# Nanobody edits against a GOLD domain-containing protein from Rhabditomorpha

Target sequence: MNKSIEGHSLTKTATAGKLVWSYTTSGDVDFEIVRRDAGKEMAIWPKITVTSLKLPEYGNKMVTPGEYILKFTNPTNTWFPAKVNCAAEVFNV

Starting nanobody, numbered sequentially along the chain: DVQLVESGGGLVQPGGSLRLSCAASESNFHLNVMAWYRQGPGEQRELVAVISPDGRTDYADSVKGRFTISRDNAKNMVYLLMSNLRPEDTAVYYCNRLNETPWGQGTQVTVSS

Predicted starting complex, target first:
Amino acid sequence: MNKSIEGHSLTKTATAGKLVWSYTTSGDVDFEIVRRDAGKEMAIWPKITVTSLKLPEYGNKMVTPGEYILKFTNPTNTWFPAKVNCAAEVFNV
Amino acid sequence: DVQLVESGGGLVQPGGSLRLSCAASESNFHLNVMAWYRQGPGEQRELVAVISPDGRTDYADSVKGRFTISRDNAKNMVYLLMSNLRPEDTAVYYCNRLNETPWGQGTQVTVSS
């Protein structure tokens, strides 16, 4: 379990290429992607609050080799944890 | 058990074309990002193309401009139109949701001069 606000995460080890992702959520959720290196995290997709309830979200970004974490956390001051389903993959270059 | 059935593969000469099909029997098909993967002899399975529920696409650099992924949500079908085929495209091609299991049997594409 993550030490931060209860949430869901997906870790993907990538070669250089295009990271693609998809997720659905049952309610409001904060979404971000970080790169983890030696225990330190660097944001590569800024944290935003996602409120879409209709269609899966889809995105992509060019990445360097490394470990990437898609993080879904409860927004500040919310009582209603969201259920998230997510997937990610990398197109190799 | 397998919810995905790939078809349309075969033997083709370099420069030729093939259209692969994927029949899905999943009730929430319209909600999934769908993908084509391939695995060549002695190689790891690699992502070839993806298509979002609303039709946005991405491709591996090695196939960009030659392959086109498409979908028909009403029929639960995904397609891969392959043009200008090369010997290095020889592989078993698999359809699936993005980064999911289990895998179908796939469909063999062989490009030989």

All structures here are predicted, and each binding outcome is computed from the modelled interface rather than measured.

## CDR2 and CDR3 against the target's strands

Step 1 changes D to V at position 58 in CDR2, with L to F at position 98 and N to Y at position 99 in CDR3. Predicted binding is much weaker than for the starting design, which remains the reference. There, binder D58 forms a salt bridge with target K18 and hydrogen bonds with target Y58 and N60. Binder L98 rests against target V20, W21, A87 and E89, and binder N99 hydrogen bonds to the backbone of target A88. The variant has no reliable pose. Valine cannot make aspartate's polar bonds, and the aromatic rings may crowd the strands.

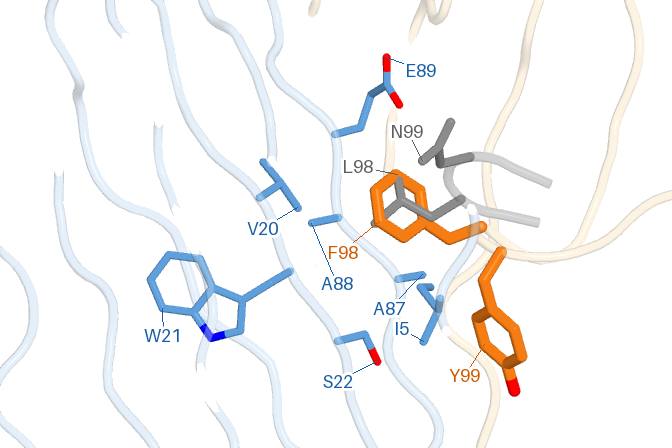
Binder L to F at position 98 and N to Y at position 99 near target V20, W21, A88 and E89, with old side chains gray, new ones orange and target residues blue. These views use one predicted model apiece and draw its polar contacts as dashes; the text counts only contacts that most of the models share.

Step 2 changes D to G at position 58, L to N at position 98 and N to L at position 99. Again, predicted binding is far weaker. The model cannot place this variant with confidence either. Glycine removes the charge that pairs with target K18, while asparagine puts a polar group where leucine meets target V20 and W21. Any of the edits could be responsible.

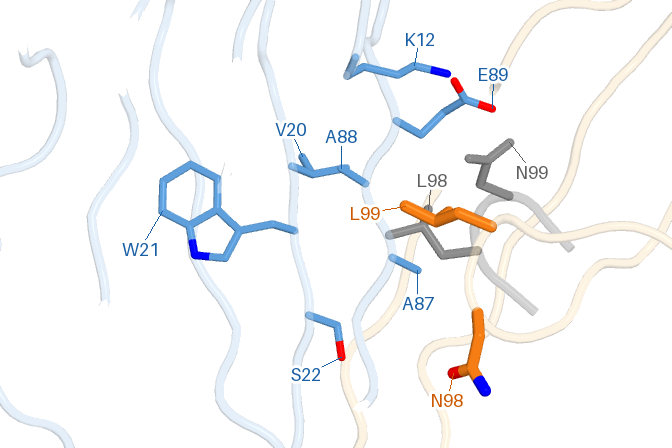
Binder L to N at position 98 and N to L at position 99 near target V20, W21 and A88, with the variant laid onto the earlier pose.

Step 3 changes D to R at position 54 and Y to A at position 59 in CDR2, plus N to G at position 99. Predicted binding is stronger, and this design becomes the reference. Binder R54 reaches target L55, whereas the shorter aspartate has no steady partner. Position 59 only grazes target F91 before and after. Binder G99 gives up the bond to target A88 and lightly touches target A87 and E89, while binder L98 loses target A87. Arginine's reach or glycine's small size may help, but neither is tested alone.

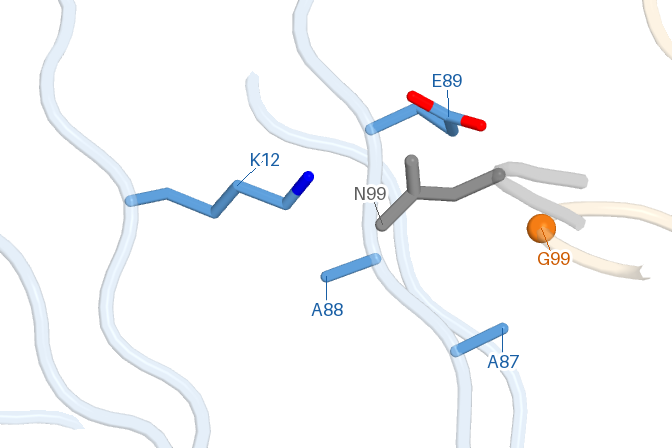
Binder N to G at position 99 beside target A87, A88 and E89.

Step 4 changes V to M at position 50 and A to M at position 59 in CDR2, along with G to R at position 99. The result is much weaker predicted binding. In the reference, binder V50 sits against target Y58 and F91, and binder A59 and G99 make only light contact. All three replacements are larger, so crowding is plausible, but no dependable pose emerges to show it.

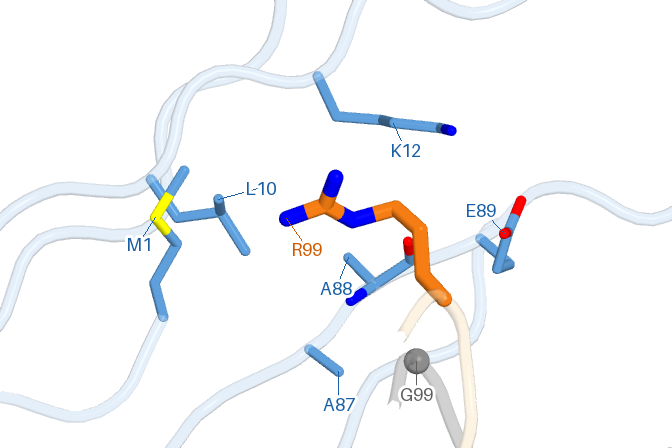
Binder G to R at position 99 near target K12, A87, A88 and E89.

## CDR1 and CDR2 around the target loop and target Y58

Step 5 changes V to I at position 33 in CDR1 and R to L at position 54. Predicted binding weakens. Binder I33 keeps valine's contacts with target S22 and Y58 but loses target P56, and binder L54 no longer holds target L55. Elsewhere, binder V50 loses target Y58 and binder D58 loses its bond to target N60, suggesting a shift across the interface.

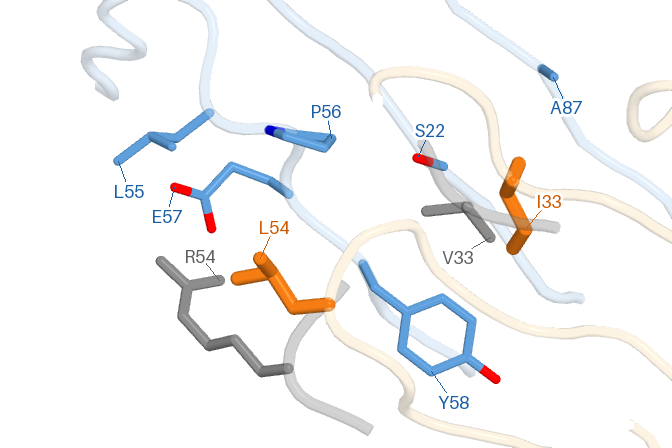
Binder V to I at position 33 and R to L at position 54 near target S22, L55, P56 and Y58.

Step 6 changes L to Y at position 31 in CDR1 and D to T at position 58. This pair gives weaker predicted binding. Binder Y31 lies against target K54 and L55, which leucine only brushes. Binder T58 still touches target F91 and hydrogen bonds to target Y58, but the salt bridge to target K18 and the bond to target N60 are gone. Losing the charge probably outweighs the added loop contact.

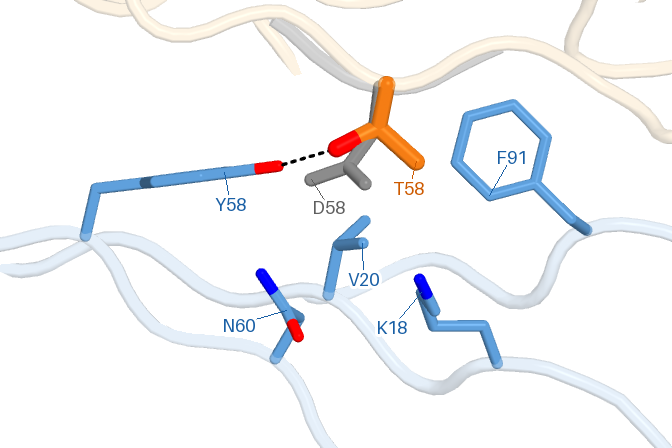
Binder D to T at position 58 among target K18, Y58, N60 and F91.

Step 7 changes N to Y at position 32 in CDR1, D to E at position 58 and A to Y at position 59. Predicted binding becomes far weaker. No pose is trustworthy enough to read contacts from. In the reference, binder N32 has no steady target partner and binder A59 is peripheral. Glutamate keeps the charge at position 58, but its extra length may fit poorly among target K18, Y58 and N60.

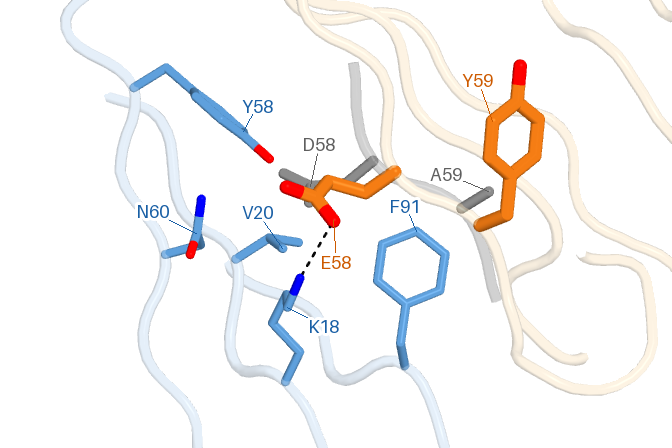
Binder D to E at position 58 and A to Y at position 59 near target K18, Y58, N60 and F91.

Step 8 changes P to A at position 53 and T to I at position 57, both in CDR2. Stronger predicted binding makes this the new reference. Binder A53 keeps proline's contact with target P56 but not with target L55, and position 57 has no lasting target contact as either residue. These contacts do not explain the gain, although binder R54 also shows a salt bridge to target E57 in this design.

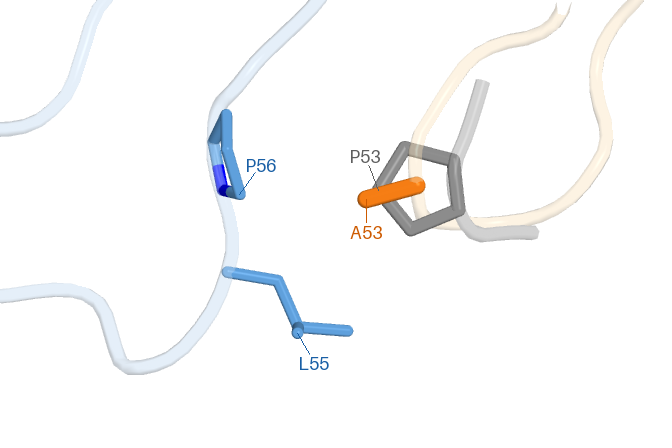
Binder P to A at position 53 beside target L55 and P56.

Step 9 changes A to P at position 53, R to D at position 54 and A to Y at position 59. Predicted binding is essentially unchanged, so the reference stays. Binder position 53 still meets target P56, and position 59 still skims target F91. Binder D54 loses arginine's contact with target L55 and its salt bridge to target E57. Those contacts therefore seem dispensable, unless the other edits compensate. This variant also keeps G99 while undoing the rest of step 3, hinting that glycine matters there.

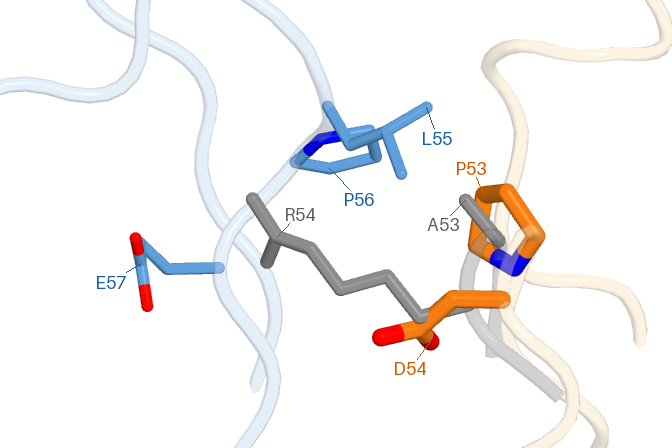
Binder A to P at position 53 and R to D at position 54 near target L55, P56 and E57.

## Positions 33 and 98 and the neighbouring loops

Step 10 changes L to W at position 31, A to L at position 53 and L to A at position 98. Much weaker predicted binding follows. The model finds no convincing pose. Alanine is probably too short to replace binder L98 against target V20, W21 and E89, while the other edits add bulk beside the target loop around P56.

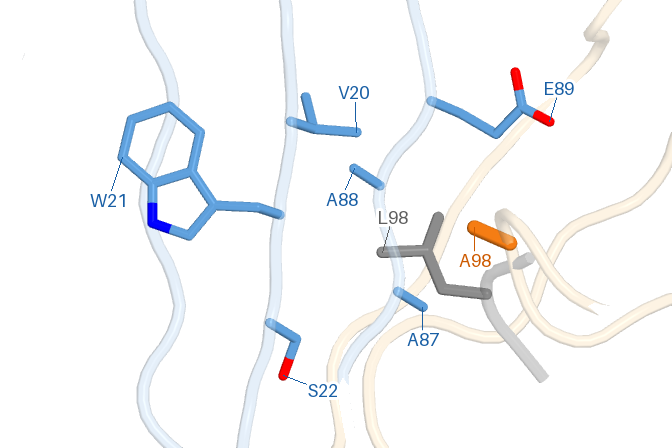
Binder L to A at position 98 near target V20, W21 and E89.

Step 11 changes L to V at position 31, V to Y at position 33 and L to M at position 98. Predicted binding is far weaker than for the reference. The pose is again uncertain. Binder L31 makes little contact to begin with, but binder V33 fits against target S22, P56 and Y58, where a tyrosine ring may lack room. Methionine keeps position 98 hydrophobic but lacks leucine's branched shape.

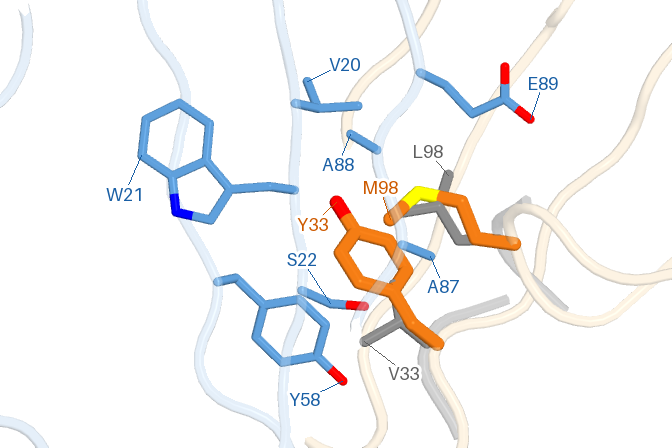
Binder V to Y at position 33 and L to M at position 98 near target V20, W21, S22 and Y58.

Step 12 changes V to T at position 33, S to M at position 52 in CDR2 and R to M at position 54. Together they weaken predicted binding. Binder T33 gains a hydrogen bond to target S22 but loses target P56 and Y58. Binder M52 touches target Y58 as serine does, and binder M54 keeps target L55 without the salt bridge to target E57. Binder L98 also loses target V20 and W21. The new hydrogen bond apparently does not repay the lost contacts.

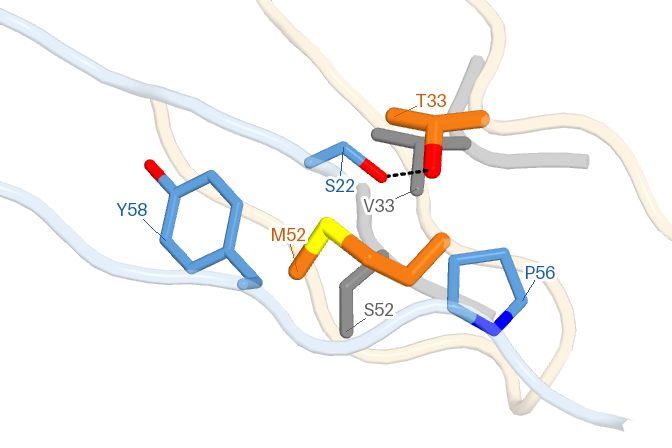
Binder V to T at position 33 and S to M at position 52 near target S22, P56 and Y58.

Step 13 changes V to P at position 33, D to E at position 58 and L to M at position 98. The variant's predicted binding is much weaker. Binder P33 retains only target S22. Binder E58 preserves the salt bridge to target K18 and the bond to target Y58, but not the bond to target N60. Binder M98 leaves target V20 and W21 to lie along target A87, A88 and E89, and binder V50 loses target Y58. Keeping the charge is evidently not enough when the surrounding fit changes.

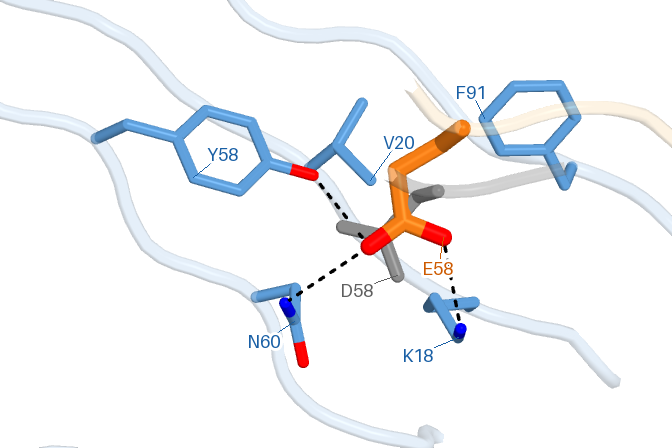
Binder D to E at position 58 among target K18, Y58, N60 and F91.

## CDR2 near target Y58 and CDR3 near target E89

Step 14 changes S to V at position 52, A to P at position 53 and E to A at position 100 in CDR3. Predicted binding strengthens, and the design takes over as the reference. Binder V52 offers target Y58 a nonpolar surface in place of serine's hydroxyl, and binder P53 touches target L55 as well as P56. Position 100 makes no steady contact either way, though removing its charge could ease the approach to target E89. Binder G99 now makes a backbone hydrogen bond to target E89, while binder V33 loses target Y58 and binder L98 loses target W21. No single edit can be credited.

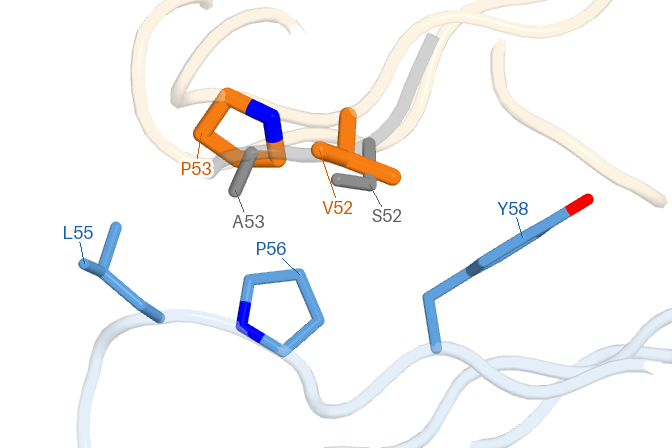
Binder S to V at position 52 and A to P at position 53 beside target L55, P56 and Y58.

Step 15 changes V to T at position 52 and G to L at position 99. This makes predicted binding far weaker. Binder T52 still meets target Y58, and binder R56 in CDR2 gains a hydrogen bond to that tyrosine's backbone. Binder L99 touches target A87 but lacks glycine's backbone bond to target E89. A bulky side chain may keep CDR3 from settling against the strand, although the more polar threonine could contribute to the loss.

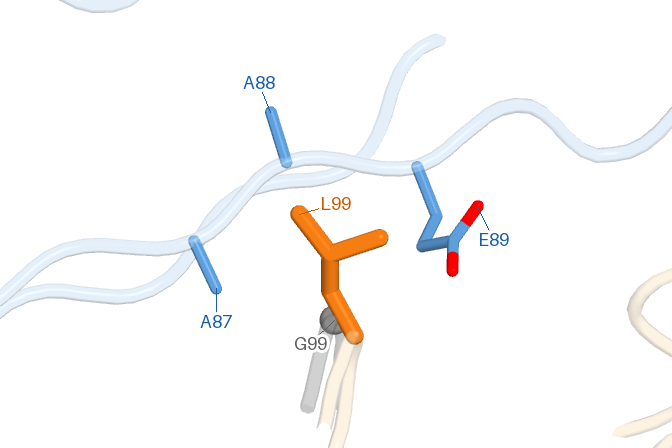
Binder G to L at position 99 beside target A87, A88 and E89.

Step 16 changes V to S at position 33, V to I at position 50 and R to L at position 56. Predicted binding is much weaker here. Binder S33 trades contact with target P56 for a hydrogen bond to target S22. Binder I50 adds target V20 to its contacts with target Y58 and F91, and binder L56 stays against target Y58. However, binder P53 loses target L55, binder D58 loses its bond to target N60, and binder L98 loses target V20. The larger isoleucine may displace its neighbours.

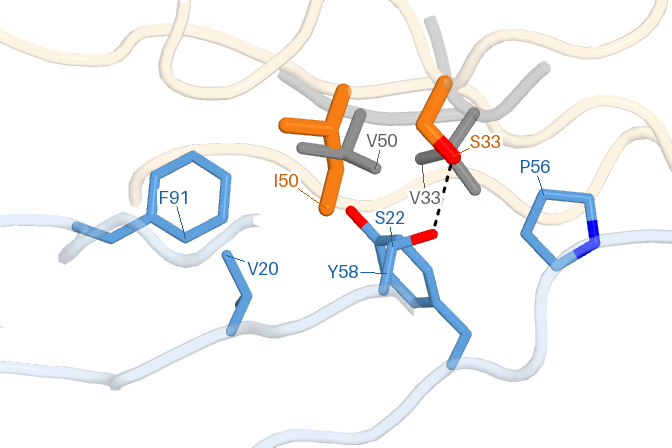
Binder V to S at position 33 and V to I at position 50 near target V20, S22, P56, Y58 and F91.

Step 17 changes L to D at position 31, A to I at position 59 and G to I at position 99. Far weaker predicted binding results. Binder D31 meets target K54, and position 59 remains marginal. Binder I99 lacks the backbone bond to target E89 and instead contacts target S22, Y23, N85, C86 and A87, while binder L98 moves from target V20 to target Y58. This suggests that CDR3 is displaced and that its new contacts are a poor substitute.

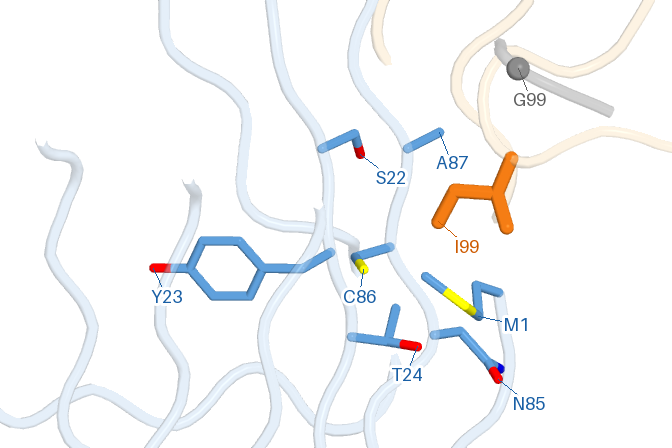
Binder G to I at position 99 near target S22, Y23, N85, C86 and A87, with the old binder laid onto the new pose.

## What this target wants from a binder

The best design comes from step 14 and carries V52, R54, I57, A59, G99 and A100 in place of the starting residues. Its predicted binding is much stronger than at the start, and its interface is modelled with confidence.

Final sequence: DVQLVESGGGLVQPGGSLRLSCAASESNFHLNVMAWYRQGPGEQRELVAVIVPRGRIDAADSVKGRFTISRDNAKNMVYLLMSNLRPEDTAVYYCNRLGATPWGQGTQVTVSS

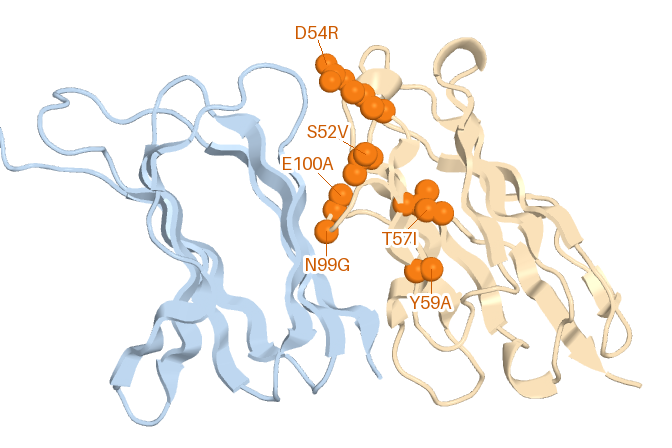
The final complex, with the target pale blue, the binder pale orange and side chains that differ from the start as orange spheres.

The predictions favor aspartate at binder position 58, where it pairs with target K18 and hydrogen bonds to target Y58 and N60. Around it they favor compact nonpolar residues: binder V50 against target Y58 and F91, V52 against target Y58, and V33 and P53 against the target loop at P56. In CDR3 they favor leucine at position 98, against target V20 and E89, and glycine at position 99, whose backbone bonds to target E89. Binder R56 against target Y58 and the untested framework residues complete the interface, with binder Y37 bonding to target E89 and binder L47 and A60 meeting target F91.

Binder positions 53, 54 and 59 appear more tolerant. The predictions disfavor bulky side chains at position 99, larger ones at position 50, and every replacement tried for V33, D58 or L98, even similar ones. Because edits always come in groups, these preferences are inferred from recurring patterns.